Binding the Last Helix and Edge Strand of a Thioredoxin-Family Protein

The surface covered here lies near the C-terminal end of a thioredoxin family protein from Bacillota bacterium. It combines one face of the last helix, where greasy side chains alternate with small and polar ones, with a nearby strand that offers an aromatic ring flanked by charged residues. The binder is an 80-residue minibinder that lays two of its helices, the third and fourth, against this surface. All structures are computed models, and each effect on binding is a judgement from how a structure prediction model scored the interface; nothing was measured.

Target sequence: MEVLDISMYSFKEKILRSKGLVILSLYAKWYKPSKEQIDILKEISKEFDSISIYKIDYNSSKEIKDVLEIVSIPTLIFFKNGKEEFRITGSQTKKQIKLIISALKD
Starting binder sequence: MDEKYRKIFKKDLNFPQLVDVVKGQAKDMDIELDESTVDLLAQLLDRLMRKGQADKFLDLMRDIKEAQDAANGLKRRFGQ

The two are predicted to dock like this:
């Protein structure tokens, strides 16, 4: 599976109305660590076909910063059944992301 | 062993106390963790305790130990 771009307008349909585990990655085109985080998430999506993974450009709208209360990038936000369950700032390794997934699965 | 964690998991712990639990468990299980992983596990422990799922924390630590032991076994076979 690929890590798909979303907009604030599609956020409701893709994440809030989702029934499964969703990972949202906040990135900036000019900031390599946030782009490298997306590359790690692409590997995760290949290993976990039941997890939906999206990315959103931090600079795409002022609304995204305010609604998601973003302090820094990269940031990963984990949603389960449309509710935010966990978030973590800073670059995470593949092993660290897998630990989070394990903690959030029922 | 479980008695120790039953008492801890009934308390409201601040973040430094959660870090101490993670570090203590890692020491008890002979697991090596870097600082960022300790911080992540402390954040996960906090969430798991609030959800009544503190047993998952021990499962996470066990999974880490099994992965570390498997890697150490491979090092002995191929790294020597």
């Amino acid at each position: 599976m690929e890590v798909l771009d979303i907009s604030m307008y599609s956020f409701k349909e893709k994440i809030l109305r989702s029934k499964g585990l969703v990972i949202l990655s906040l990135y900036a085109k000019w900031y390599k660590p946030s782009k490298e985080q997306i590359d790690i998430l692409k590997e995760i999506s290949k290993e976990f076909d039941s997890i939906s993974i999206y990315k959103i450009d931090y600079n795409s709208s002022k609304e995204i910063k305010d609604v998601l209360e973003i302090v820094s990038i990269p940031t990963l936000i984990f949603f389960k059944n449309g509710k935010e369950e966990f978030r973590i700032t800073g670059s995470q390794t593949k092993k660290q992301i897998k630990l989070i997934i394990s903690a959030l699965k029922d | 062993m479980d008695e120790k964690y039953r008492k801890i998991f009934k308390k409201d712990l601040n973040f430094p106390q959660l870090v101490d639990v993670v570090k203590g468990q890692a020491k008890d299980m002979d697991i090596e963790l870097d600082e960022s992983t300790v911080d992540l596990l402390a954040q996960l422990l906090d969430r798991l305790m609030r959800k009544g799922q503190a047993d998952k924390f021990l499962d996470l630590m066990r999974d880490i130990k099994e992965a570390q032991d498997a890697a150490n076994g491979l090092k002995r076979r191929f790294g020597q």

Every binder residue is numbered 80 or below, and every target residue discussed is 83 or above. In the starting model, L40 and L44 on helix 3 sat against the target's F86 and I100, with L44 also reaching L99 and A103. S36 and T37 hydrogen-bonded to Q96. R47 and K51 formed salt bridges with E85. On helix 4, I64 met L99, while K56 and Q53 reached the end of the target chain around K105 and D106.

1. The first candidate carried L48W, on helix 3. L48 made only slight contact with the target's A103. Predicted affinity decreased sharply, and the starting design remained the running best. W48 did rest more fully against A103, but neighbouring contacts were lost: L44 no longer touched I100, L60 no longer touched S102, and K56 lost its hydrogen bond to the backbone of K105. The likely reason is size, a large ring crowding a spot that had suited a smaller side chain.

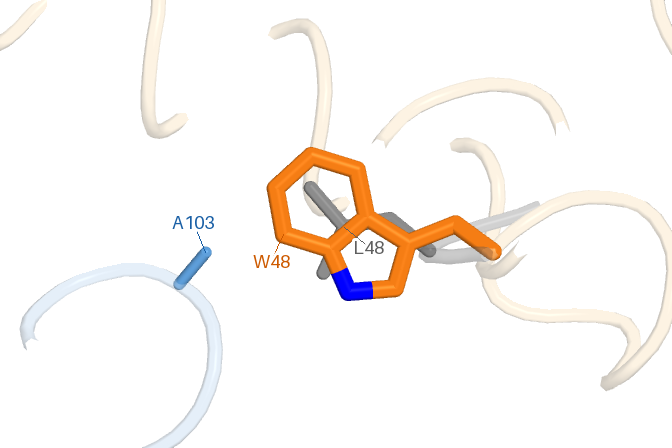
Close-up of L48W beside the target's A103, with the old side chain in gray, the new one in orange and the target in blue. Each close-up shows one of several predicted models, with close polar atoms joined by dashes; the text counts only contacts that most of the models share.

2. The next candidate paired Q53M with L60I, both on helix 4. Q53 hydrogen-bonded to the target's D106, and L60 lay against S102 and A103. The pair was predicted to impair binding, so the running best did not change. M53 had no lasting contact with the target, and I60 kept A103 but not S102. K56 gained a hydrogen bond to the backbone of S102 and contact with A103. Replacing a polar side chain near a charged aspartate may have cost something, but the pair does not show which substitution was responsible.

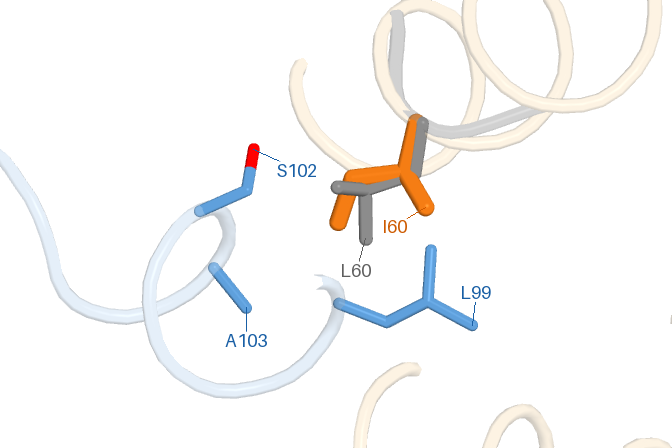
Close-up of L60I with the target's L99, S102 and A103.

3. Q43M was then tried alone on helix 3, where Q43 lay against the target's F86. The modelled interaction was about as strong as before, and the starting design was kept. M43 touched both F86 and I88, and L40 also gained I88, while L60 lost A103. The greasy contact gained at the strand may have been offset by the contact lost on helix 4.

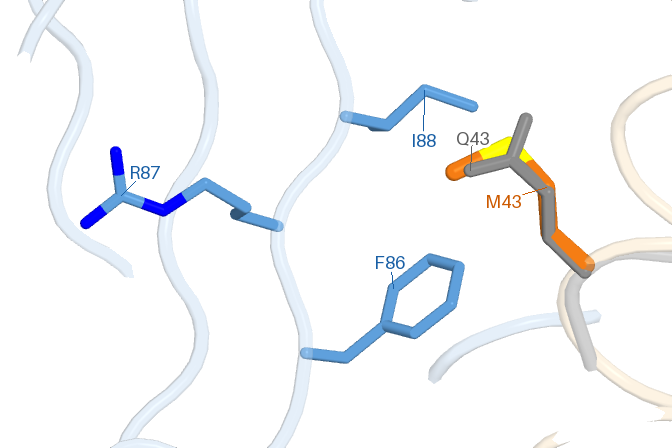
Close-up of Q43M with the target's F86, R87 and I88.

4. Q43L tested a branched side chain at the same position, again replacing a glutamine that touched F86. No real change in affinity was predicted, and the running best stood. L43 touched F86 alone, as Q43 had, which fits the flat result.

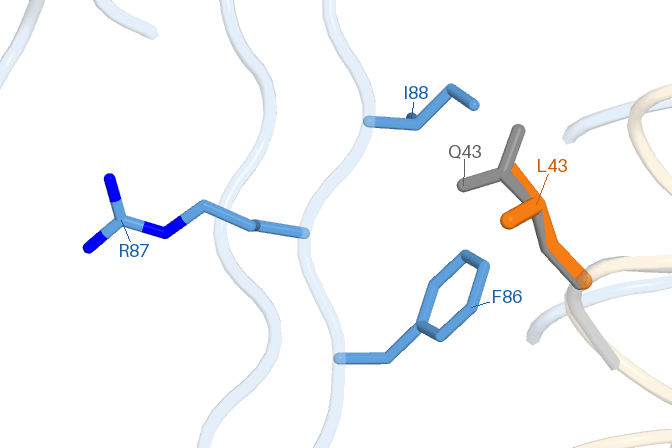
Close-up of Q43L with the target's F86, R87 and I88.

5. This candidate combined Q43M with A67E. Q43 touched F86, and A67, on helix 4, had no lasting contact with the target. Predicted affinity increased, and the double substitution became the running best. M43 again reached F86 and I88, E67 came up against K95, and K56 gained a hydrogen bond to the backbone of A103. Q43M alone had made little difference to the same design, so A67E probably mattered, by itself or together with Q43M; its negative charge suits the lysine.

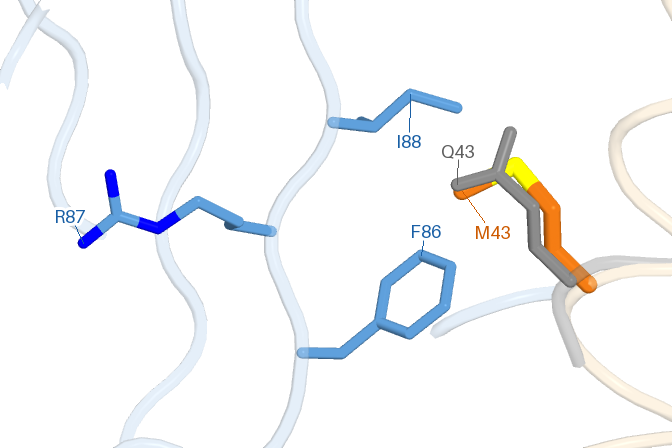
Close-up of Q43M, from the candidate that also carried A67E, with the target's F86, R87 and I88.

6. L41A and E67Q were introduced together. L41, on helix 3, grazed the target's L99, and E67 lay against K95. The result was a predicted loss, and the running best was retained. A41 had no lasting contact. Q67 still touched K95 and hydrogen-bonded to its backbone, and D63 gained a hydrogen bond to S102. Against that, K56 lost its hydrogen bonds to the backbones of A103 and K105, and L60 lost S102. Removing a charge opposite K95 and trimming a greasy side chain could each have contributed; the pair cannot separate them.

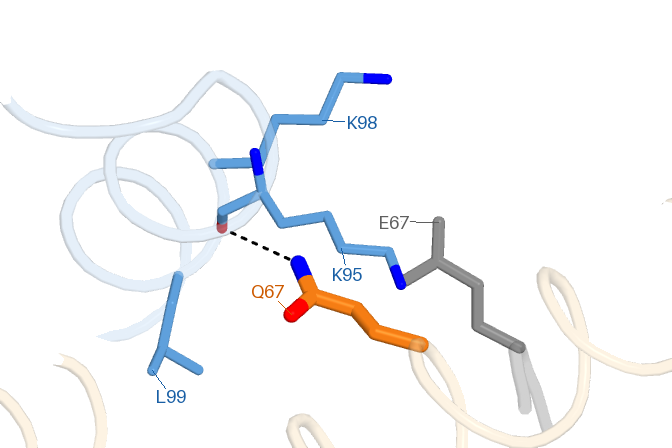
Close-up of E67Q with the target's K95, K98 and L99.

7. L40M and I64V changed one greasy residue on each helix. L40 touched the target's F86, Q96 and I100, and I64 touched L99. The modelled interaction became much weaker, and the candidate was set aside. M40 gave up F86 but met I88, Q96, L99 and I100; V64 still touched L99. R47 gained F86, while L44 lost L99. These contacts do not explain so large a drop, and the two substitutions were not tested apart.

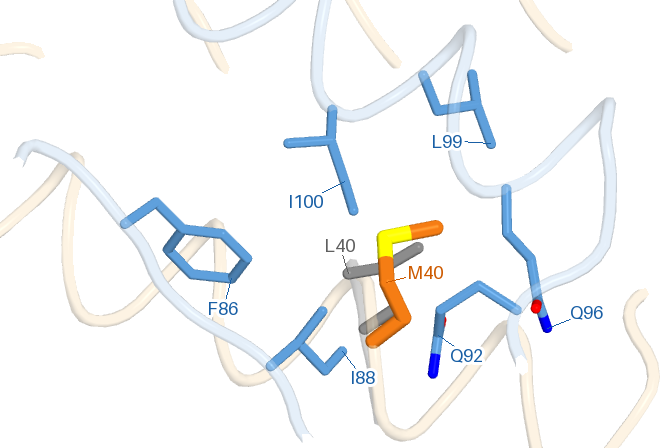
Close-up of L40M with the target's F86, I88, Q92, Q96, L99 and I100.

8. K56E reversed a charge on helix 4. K56 hydrogen-bonded to the backbones of the target's A103 and K105. A large predicted loss followed, leaving the running best as it was. E56 only grazed A103, and both hydrogen bonds were gone. Their loss, along with a negative charge placed near acidic D106, is the probable cause.

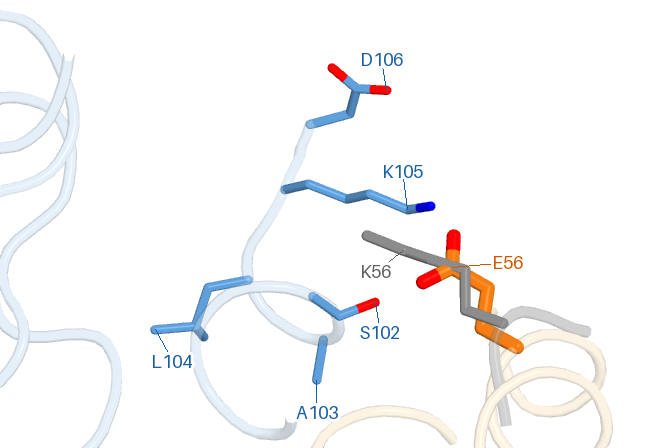
Close-up of K56E with the target's S102, A103, L104, K105 and D106.

9. R47I replaced a charged residue on helix 3. R47 formed a salt bridge with the target's E85, hydrogen-bonded to that residue's backbone and touched L104. Predicted affinity hardly moved, and R47 stayed. I47 lay against F86 instead. Greasy contact with the ring may have made up for the lost polar contacts.

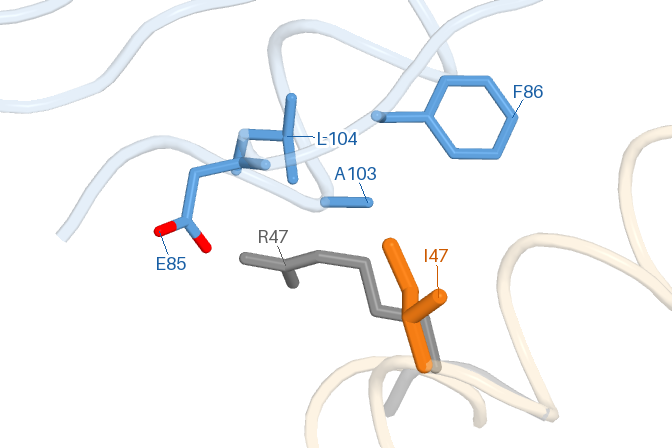
Close-up of R47I with the target's E85, F86, A103 and L104.

10. S36T and E67V came next as a pair. S36, on helix 3, hydrogen-bonded to the target's Q96, and E67 on helix 4 lay against K95. The pair was predicted to impair binding severely, and it was not adopted. T36 kept the hydrogen bond to Q96, whereas V67 had no lasting contact. Losing the negative charge near K95 is a plausible cause, though the effect of S36T was not isolated.

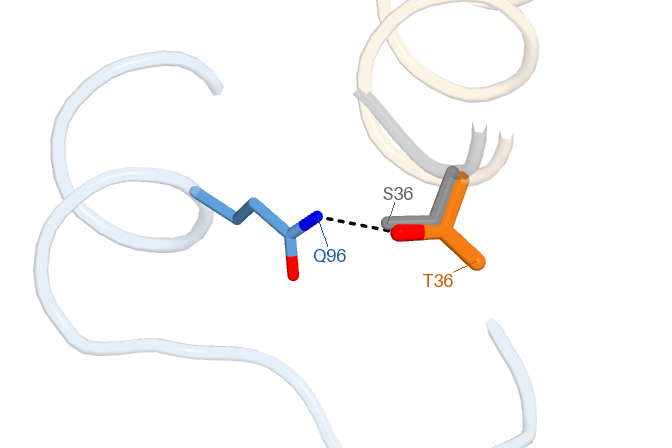
Close-up of S36T with the target's Q96.

11. R47Y put an aromatic residue where the arginine had bridged to E85, hydrogen-bonded to its backbone and touched L104. The modelled interaction got stronger, and this candidate became the running best, now carrying Q43M, A67E and R47Y. Y47 hydrogen-bonded to E85 and lay against E85, F86 and L104, while L48 gained contact with A103. Tyrosine probably suits this spot because it joins a greasy ring to a polar hydroxyl, serving F86 and E85 together.

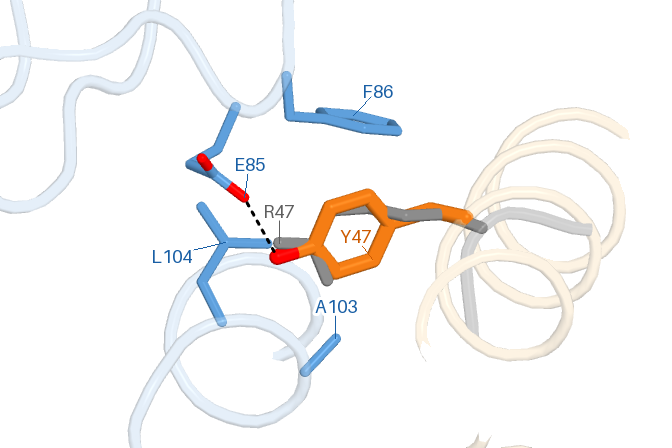
Close-up of R47Y with the target's E85, F86, A103 and L104.

12. L60I was now tested without Q53M. L60 touched the target's S102. Affinity was predicted to stay about level, and L60 was kept. I60 met both S102 and A103. The two side chains are alike in size and greasiness, which may be why the exchange mattered so little.

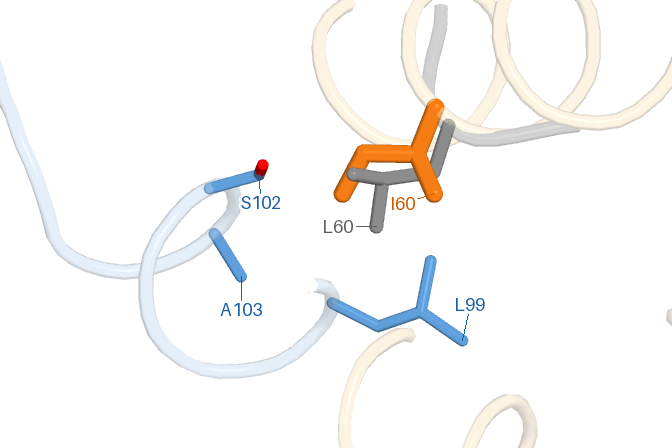
Close-up of L60I, tested alone, with the target's L99, S102 and A103.

13. A71E added a negative charge further along helix 4, where A71 had no lasting contact with the target. The prediction was essentially unchanged, and so was the running best. E71 formed a salt bridge with K95. A charge pair exposed to water may add little, which would fit this result.

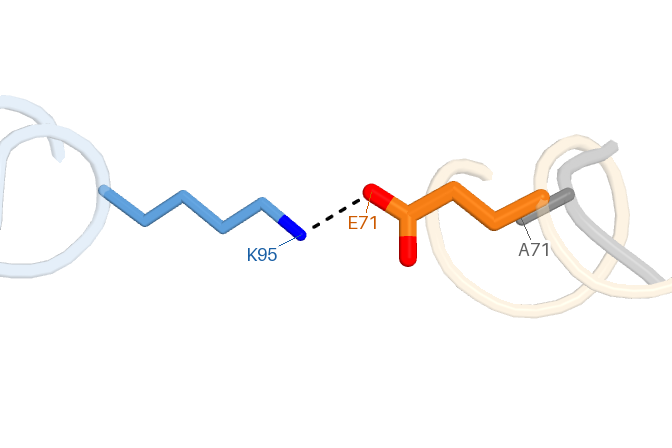
Close-up of A71E with the target's K95.

14. D59P placed a proline within helix 4, at a residue without lasting target contact. No meaningful change in binding was predicted, and D59 remained. P59 made no lasting contact either. Proline usually disfavours the middle of a helix, so an unchanged interface prediction does not show that the fold would tolerate it.

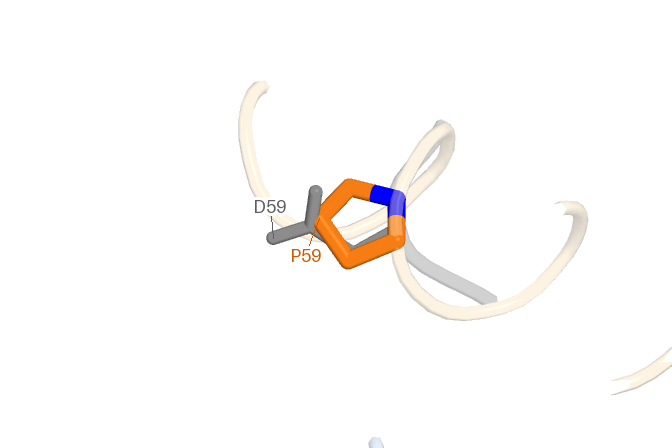
Close-up of D59P, with no target residue near enough to be drawn.

15. A70I enlarged a helix 4 side chain that had no lasting contact with the target. Predicted affinity held steady, and the running best was unaltered. I70 still found no lasting contact, consistent with a position outside the interface.

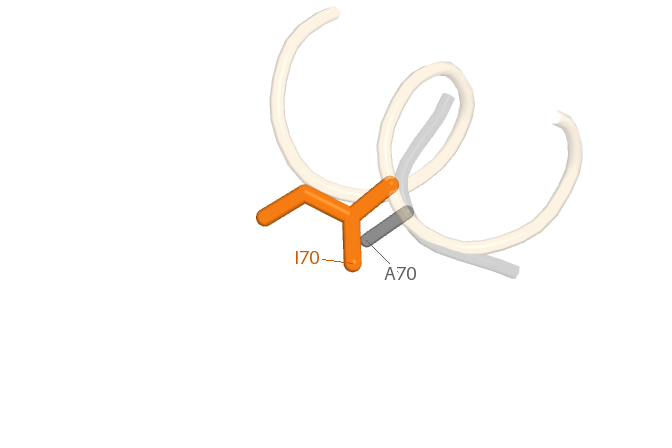
Close-up of A70I, with no target residue near enough to be drawn.

16. E66A removed a charge from helix 4, again at a residue without lasting target contact. The modelled interaction was much as before, and E66 was kept. A66 made no lasting contact, so little direct effect would be expected.

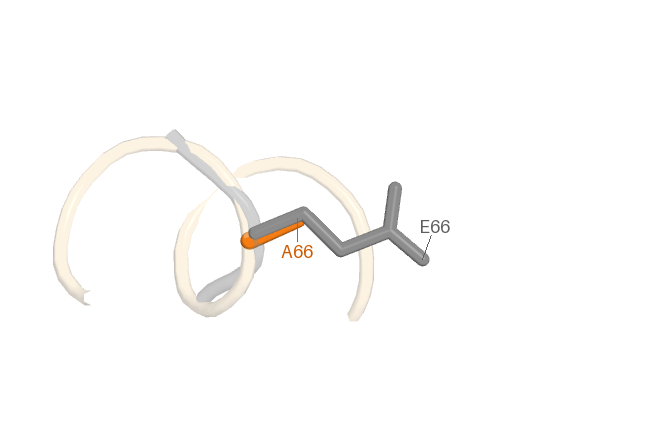
Close-up of E66A, with no target residue near enough to be drawn.

17. F57L changed an aromatic residue on helix 4 that had no lasting contact with the target. Binding was predicted to be about equal, and F57 stayed. L57 also lacked lasting contact. Nearby, L60 gained A103 while L48 lost it, an exchange that may have balanced out.

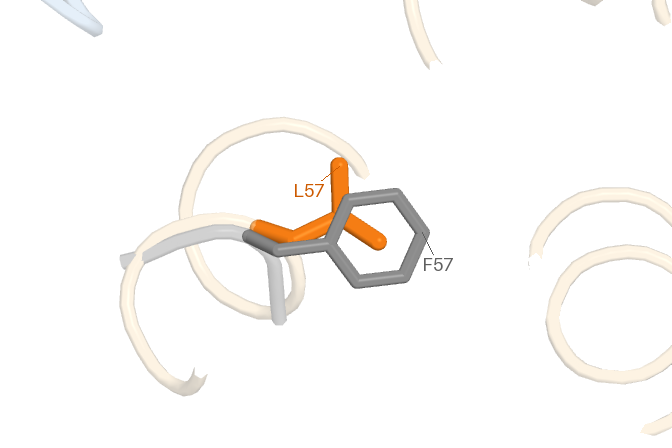
Close-up of F57L, with no target residue near enough to be drawn.

18. K51R exchanged one positive residue for another on helix 3. K51 formed a salt bridge with the target's E85 but also sat near K83, a like charge. The change made no clear difference to predicted affinity, and K51 was retained. R51 kept the salt bridge, which probably explains the similar result.

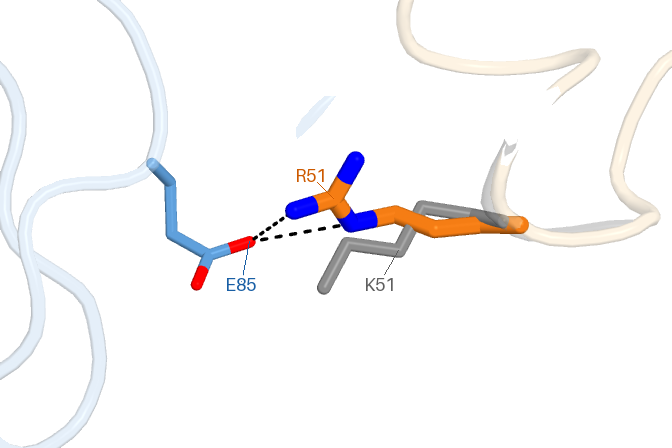
Close-up of K51R with the target's E85.

The best design overall was therefore the one carrying Q43M, A67E and R47Y, predicted to bind better than the starting design.

Final binder sequence: MDEKYRKIFKKDLNFPQLVDVVKGQAKDMDIELDESTVDLLAMLLDYLMRKGQADKFLDLMRDIKEEQDAANGLKRRFGQ

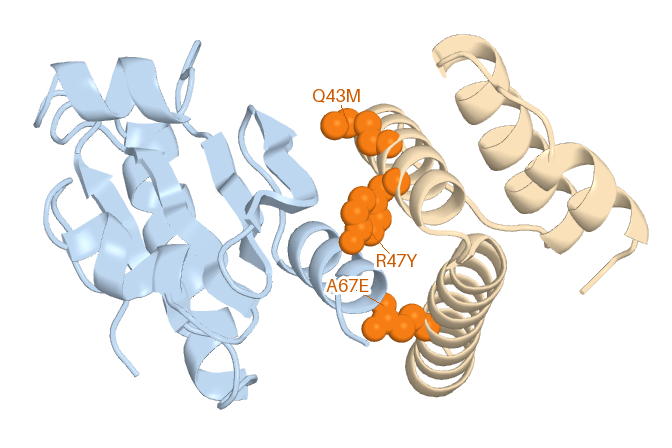
The whole final complex, with the target in pale blue, the binder in pale orange and the side chains that differ from the start as orange spheres.

What this target wants from a binder, as far as the predictions go, is a greasy helix face with polar residues at its edges. L40 and L44 carry the centre, against F86, L99, I100 and A103, and I64 adds contact with L99. The predictions favor keeping L40 and I64 together, since changing both was costly, though neither was tested alone. Position 43 accepts glutamine, methionine or leucine, with methionine reaching furthest along the strand.

At position 47, the predictions favor tyrosine, which can meet F86 and E85 at once; arginine and isoleucine scored alike below it. Position 51 wants a positive charge facing E85, and lysine and arginine serve equally. S36 and T37 supply hydrogen bonds to Q96. Position 56 favors lysine, which reaches the backbone at the end of the target's helix; a negative charge there is best avoided.

Near A103, position 48 favors leucine over bulky tryptophan, while position 60 accepts leucine or isoleucine. A negative charge at position 67 appears helpful near K95, but with doubt: it was always changed alongside another residue, and the final model shows no lasting contact there. A second negative charge at position 71 added nothing clear. Positions 57, 59, 66 and 70 lie outside the direct contacts, and the predictions favor spending effort elsewhere.